A protein surface that mixes nonpolar and charged side chains presents a binder with two competing demands: it must shield the greasy parts from water without stranding the polar groups beside them. The surface studied here belonged to a TetR family transcriptional regulator C-terminal domain-containing protein from Alphaproteobacteria, and the binder was a three-helix miniprotein of 78 residues. Every structure and every effect on binding described here was computed, and none was measured.

The target sequence was: MTDARAEKAVPRGGRVRLRPVDSGEATESVRAGDRTASREVRRQQLIEATITAIAEKGLGSLTLSDVAREAGLAVGTVNFHFATKDQLLTDTLEYLTEEYRACWTQASAAAADDPASRLEAMMMADFDPMVCTRRKIAAWHSFYGEAKARPTVKRHCSAREREQLVHLSALCKALIEEGGYGALDPDRVATGLSAMTDGLWLDLLFTPGHIDRAGMRRTTRTFLAAFFPRHFSPDDQSPQ

The starting binder sequence was: MDEIERALEYFLSDDFQEKLERLLELVREARKEYEEEFDEDGGGDPEDRKKYLEYFDEAEEAIKSMLKIRDILKERLQ

This is the structural model for those sequences.
Amino acid sequence: MTDARAEKAVPRGGRVRLRPVDSGEATESVRAGDRTASREVRRQQLIEATITAIAEKGLGSLTLSDVAREAGLAVGTVNFHFATKDQLLTDTLEYLTEEYRACWTQASAAAADDPASRLEAMMMADFDPMVCTRRKIAAWHSFYGEAKARPTVKRHCSAREREQLVHLSALCKALIEEGGYGALDPDRVATGLSAMTDGLWLDLLFTPGHIDRAGMRRTTRTFLAAFFPRHFSPDDQSPQ
Amino acid sequence: MDEIERALEYFLSDDFQEKLERLLELVREARKEYEEEFDEDGGGDPEDRKKYLEYFDEAEEAIKSMLKIRDILKERLQ
């Protein structure tokens, strides 16, 4: 029951929930809800296994047997939850898309109430360990590689990217107006910043070993300071 | 190997290259605007100017590095 929990939720700055809290409204009719909760836990387990399998094997050669092996489950269990490979892949992409969206929307919402703080938080969300792992970035790129061949994949990727760009552009517009950066176009800057973070994810894929999230954040800060020098300074977060 | 090529299709696309080239132009435009404002109205501290010009240099070099990596990967996968 999400509404009862939301009713007691603390303010956004205190406790931000990524998903509905568990139901505490146990009654005799909860048996169907319990079975649904167990099915949802198993479904989530299979989605996580699918992400790992895509990252290791790629999307094109992936089979339901590969996913079952990764999850430590029988193939029949996978088939119980997902009728086809396409359904499993679609649900996995939807999960990754929503996880990514939740990460940047919550980061921006939790930031200080000014456009510069919100823009910075939104940009830095790309490097949160929840989304910025070699495994998940590899899975994302496998989906991007299939987008030409799979219209459903293309729609999901495009729609989620467009939503993020709308929010980025609005924040860039506010900074441009506030700081008097008349030569900058907010849509161009937003697209450029998105391309810059995409480039950092690419570099991660080709740099084995330790993921340098601090370095990615520093590069992102460098771009923000370059575009918006009256809002971000070289020493704003660190003397050096 | 073929899976790596497929996973990189977006980053090797003409669309992504165009976005990076446009980003490079935007950085250069922002640098020009910064220098004009500094010269026009009694620029601030020369030490601040030096730091900001270093930021513009770093941003440009990051974009050039991304473009170079893409070019190498494109040639390797041909």

Each mutant was compared with the parent sequence, meaning the best design obtained up to that point. The starting binder could not be placed reliably on the target, so its residues had no assignable contacts.

The first mutant, E3N, exchanged an acid in the binder's first helix for a shorter, neutral amide. As far as binding the target went, it was predicted to be detrimental. The mutant also lacked a reliable placement, leaving the cause open.

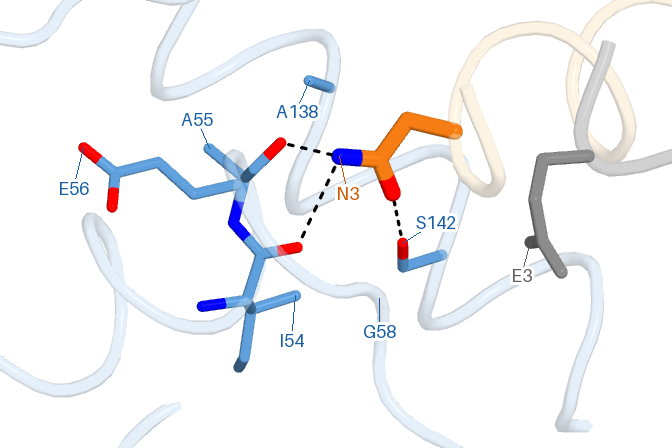
E3N near target A55, E56 and G58, with the old binder overlaid on the new pose, the old side chain gray, the new one orange and target residues blue. The close-ups each come from a single predicted structure, whose polar contacts are dashed; the description keeps to bonds found in a majority of the models.

F56L replaced an aromatic ring in the third helix with a smaller aliphatic side chain. Contact with the target was expected to weaken. Leucine offers less nonpolar surface, but no dependable complex was available to show whether that mattered.

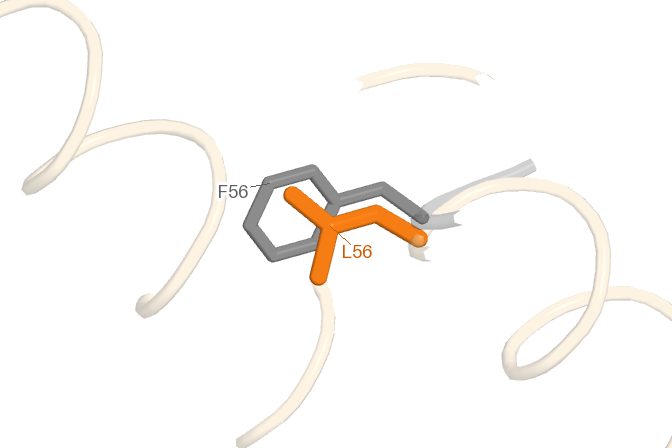
F56L, with the old binder overlaid on the new pose and no target residue near enough to draw.

At the neighbouring position, Y55W enlarged the ring and removed its hydroxyl. The predicted effect was a looser hold on the target. The binding geometry remained uncertain, and no particular contact could be blamed.

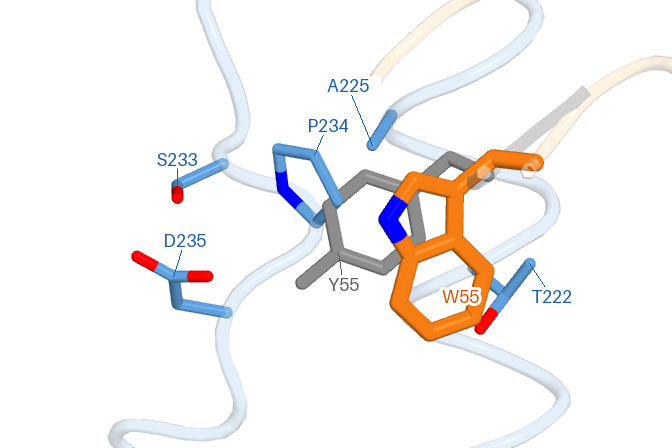
Y55W with target T222, A225, S233 and P234.

F16R put a positive charge in place of a phenyl ring in the second helix. The mutation was computed to be detrimental to binding. Arginine is costly to bury where phenylalanine is not, although with neither sequence convincingly docked this explanation was conjecture.

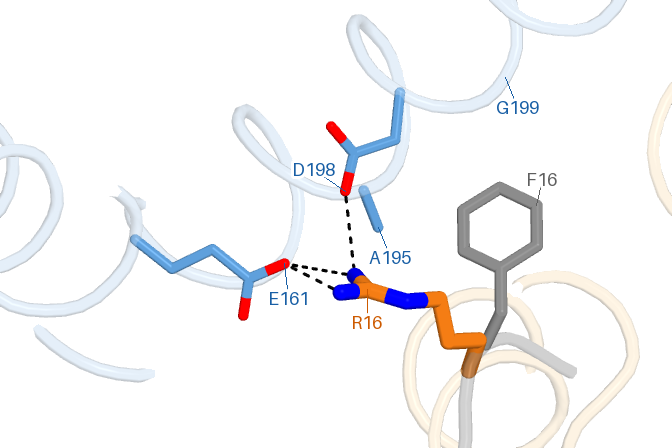
F16R with target E161, A195, D198 and G199.

R6N removed a long, basic side chain from the first helix in favour of a short amide. Contact with the target was predicted to persist essentially unchanged. The binder still found no definite orientation, and the starting sequence remained the parent.

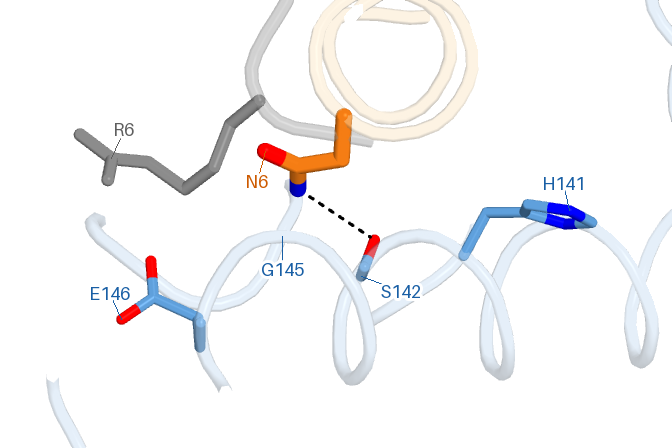
R6N with target H141, S142, G145 and E146.

A59G deleted a methyl group from the binder's third helix. The modelled hold became looser. No contacts could be assigned, but glycine generally destabilizes helices, so the cost may have arisen partly within the binder itself.

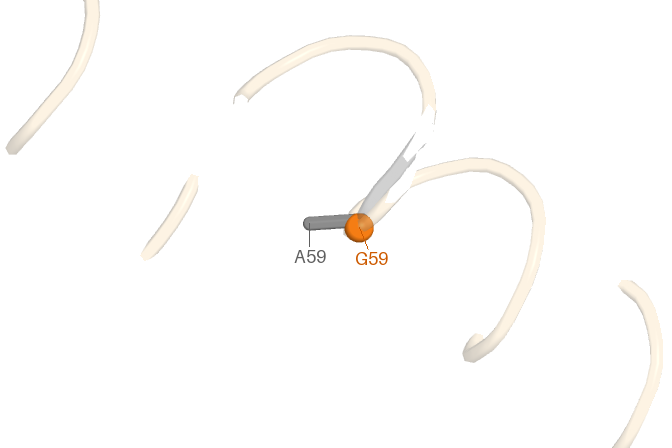
A59G, with the old binder overlaid on the new pose and no target residue within drawing range.

L26E introduced a carboxylate at a nonpolar position in the second helix. For binding, this was predicted to be detrimental. The cost of stripping water from an acid was a possible cause, though the complex was too uncertain to confirm it.

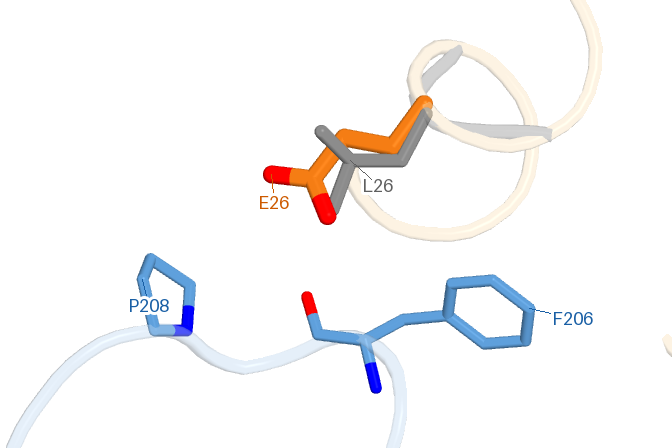
L26E near target F206 and P208, with the old binder overlaid on the new pose.

In the first helix, L8W substituted a bulky indole for leucine. With this mutation, contact with the target was expected to weaken. The added nonpolar surface produced no credible docking arrangement, and the reason for the decline was unresolved.

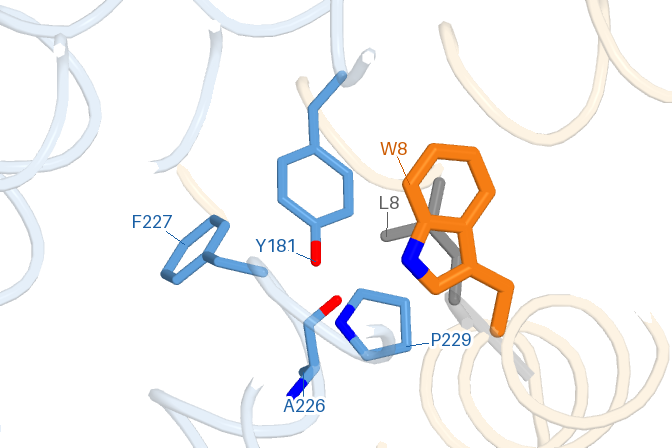
L8W near target Y181, A226, F227 and P229, with the old binder overlaid on the new pose.

L23W made the same substitution in the second helix. Its computed effect was a looser grip. Here too there was no trustworthy complex from which to read a cause.

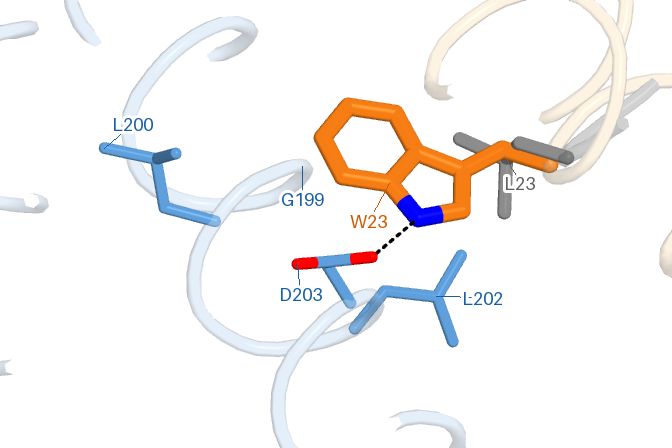
L23W near target G199, L200, L202 and D203, with the old binder overlaid on the new pose.

R6E reversed the charge of binder R6, which still had no known partner. As far as binding went, the mutation was predicted to be beneficial, and the mutant became the parent sequence. The binder now adopted a well-defined position, with E6 hydrogen bonded to the backbone of target L59 and G60. These residues lie in a loop, where backbone NH groups can be free to donate to a carboxylate. Since asparagine had made no difference, the gain probably came from acquiring this charged acceptor more than from losing arginine. It arose despite the like charge of target E146 nearby.

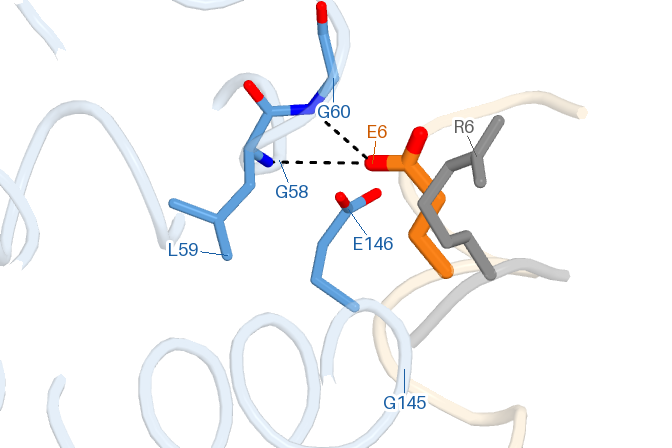
R6E with target G58, L59, G60, G145 and E146.

L12V shortened a first-helix residue that made no consistent contact with the target. Binding was predicted to strengthen greatly, and the new parent sequence carried both R6E and L12V. V12 had no consistent target partner either, but the interface shifted elsewhere. Binder Y34 came to rest against target P229 and binder I69 against target F206, while binder L8, F16 and K19 lost their contacts with target F206, A195 and T191, respectively. The smaller, β-branched side chain may have altered how the helices settled together, although the contacts did not establish a mechanism.

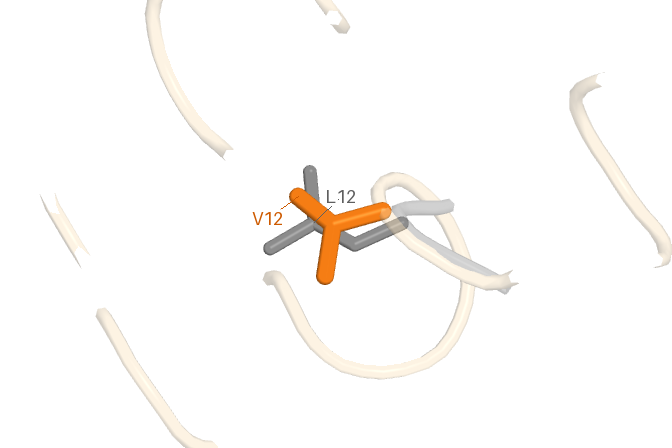
L12V, with no target residue close enough to be drawn.

R76E reversed a charge near the end of the third helix, where the arginine only grazed target F206. The predicted hold became far looser, and the binder could no longer be placed reliably. So light a contact did not explain so large a loss. The positive charge may have stabilized the helix end or offset the acidity of the binder as a whole.

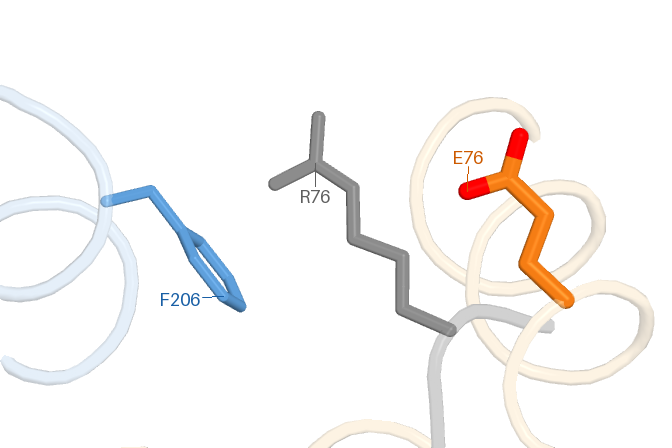
R76E with target F206.

L73W enlarged a third-helix leucine that lay against target L202 and F206. It was computed to be severely detrimental to binding. No well-defined complex survived, suggesting that this nonpolar patch accommodated leucine but had little room for a broad, rigid indole.

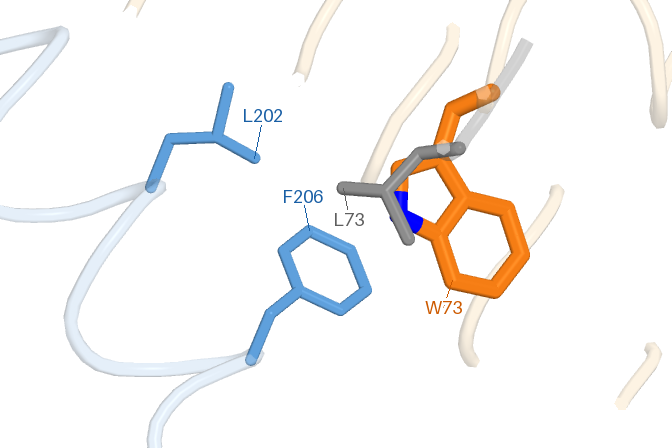
L73W with target L202 and F206.

One helical turn earlier, I69L moved the branch point of a side chain that touched target L202, D203 and F206. Contact with the target was expected to stay about as strong, and the parent was retained. Of the three partners, L69 kept only L202, and binder Y55 also lost target A225. An aliphatic residue of the same volume apparently sufficed, even with a different fit.

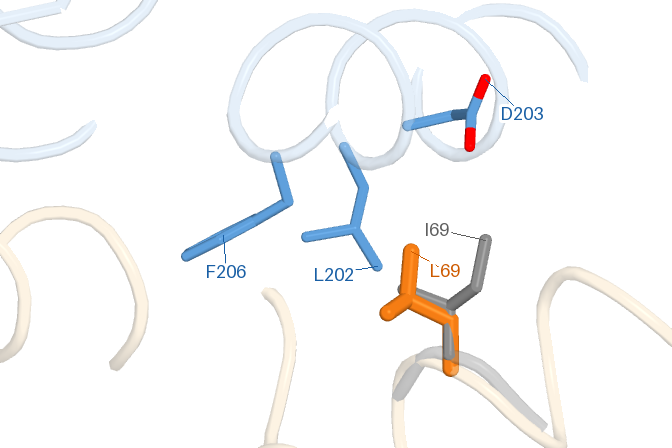
I69L with target L202, D203 and F206.

L23W was then introduced into the doubly mutated parent, where binder L23 nestled among target G192, M196, F223 and F227. The modelled hold was much looser. The mutant had no dependable binding geometry, most likely because tryptophan overfilled the hollow that these residues formed. The direction of the effect matched that in the starting sequence.

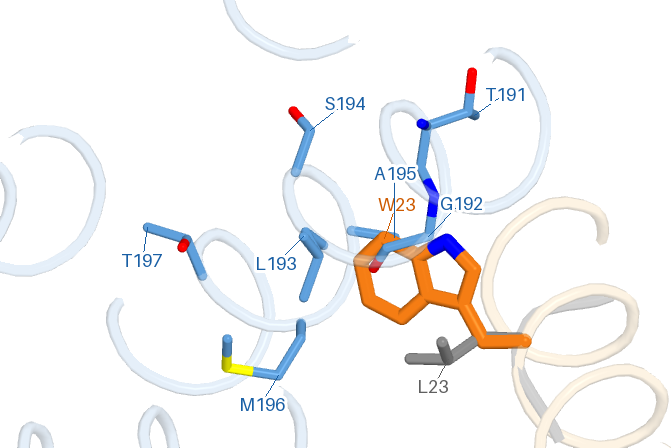
L23W near target G192, A195 and M196, with the mutant overlaid on the earlier design's pose.

E3D trimmed one methylene from a binder glutamate that rested on target E56 and K57. With respect to binding, it was predicted to be neutral, and it was not carried forward. D3 kept both partners and also touched target A55. Given the earlier decline with asparagine, charge may have mattered more than length here, although the two mutations were made in different parents.

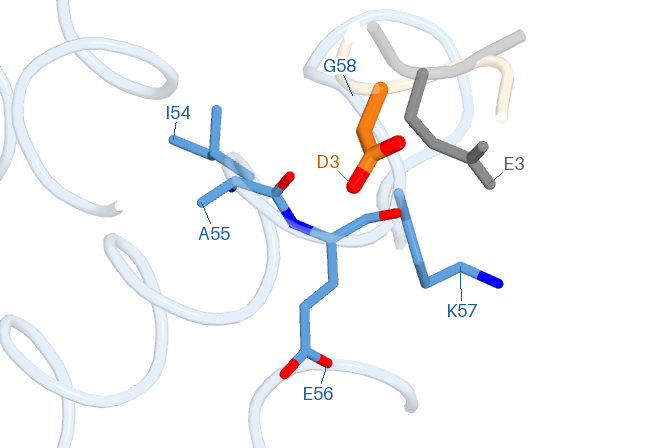
E3D with target A55, E56 and K57.

R22Q neutralized a second-helix arginine that merely brushed target R188. Contact with the target was predicted to remain much as it was, and the parent again stood. Q22 touched R188 just as lightly, so the two positive charges had probably been too weakly coupled for the removal of one to matter.

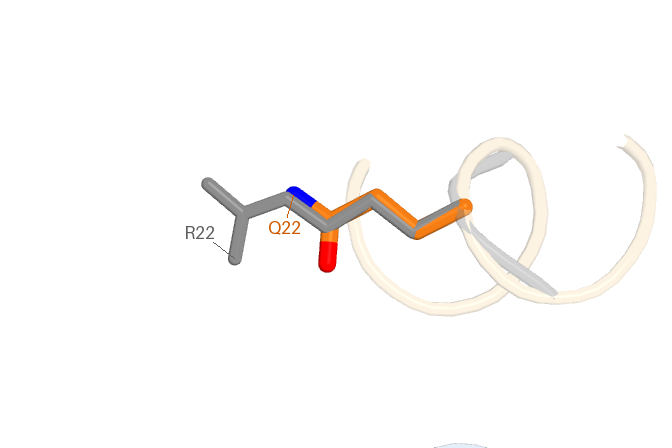
R22Q, with no target residue near enough to be shown.

Y55W was also made in this parent, in which binder Y55 lay across target T222, A225 and P234. The computed grip loosened greatly. W55 kept all three partners and added target S233, but binder Y34 lost target P229, and binder Y52 lost both its packing against target A225 and its hydrogen bond to the backbone of target F232. The larger ring appeared to have gained local contact by levering its aromatic neighbours off the surface.

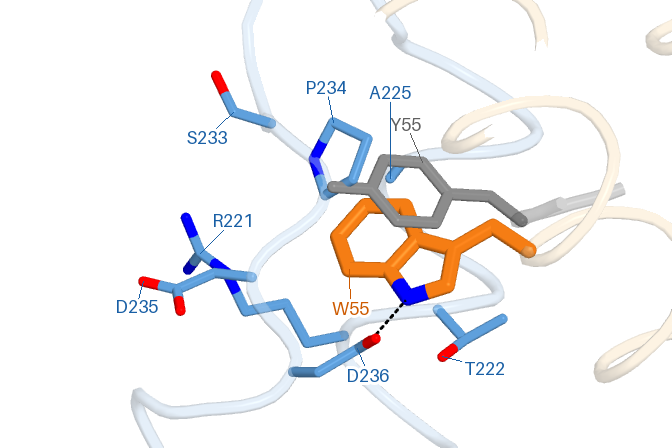
Y55W with target T222, A225, S233 and P234.

The best design overall therefore carried only R6E and L12V. It was predicted to bind far better than the starting sequence, with a confidently modelled interface.

Its sequence was: MDEIEEALEYFVSDDFQEKLERLLELVREARKEYEEEFDEDGGGDPEDRKKYLEYFDEAEEAIKSMLKIRDILKERLQ

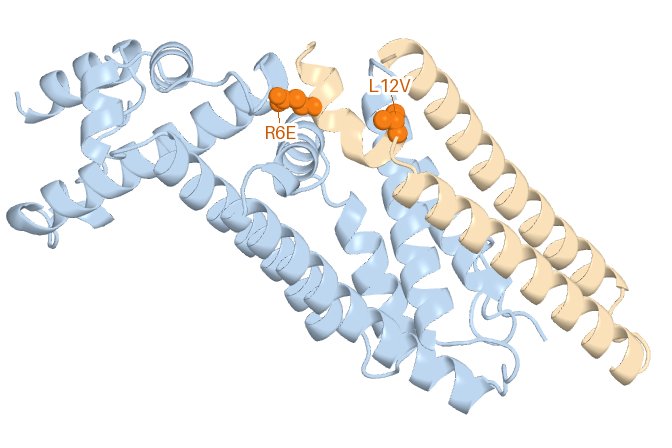
The complete final complex, with the target pale blue, the binder pale orange and the side chains that differed from the start shown as orange spheres.

Taken together, the predictions favored a broad nonpolar face of modestly sized side chains. Binder L23, L26, V27 and A30 converged on target F227, while binder A59, A62 and I63 met target F223, and binder F56 rested on target A226. Binder M66 covered target M196, G199 and L200, and the aliphatic residues at binder positions 69 and 73 lay against target L202 and F206. Aromatic residues served at either end, with binder F11 against target H141, L202 and L205, and binder Y34, Y52 and Y55 around target A225, P229 and P234.

Among the polar contacts, the predictions most clearly favored a carboxylate at binder position 6, facing the backbone of target L59 and G60. The model also showed a hydrogen bond from binder Y10 to target D198, and salt bridges from binder K19, E29 and E37 to target E161, R188 and R230, respectively, though none was tested by mutation. Away from the main contacts, valine was preferred to leucine at binder position 12 and arginine to glutamate at 76, whereas positions 3, 22 and 69 tolerated conservative changes.

Above all, the predictions argued against added bulk, since tryptophan was disfavored at binder positions 8, 23, 55 and 73. With less structural support, they also argued against charge at binder positions 16 and 26, loss of the ring at 56 and glycine at 59.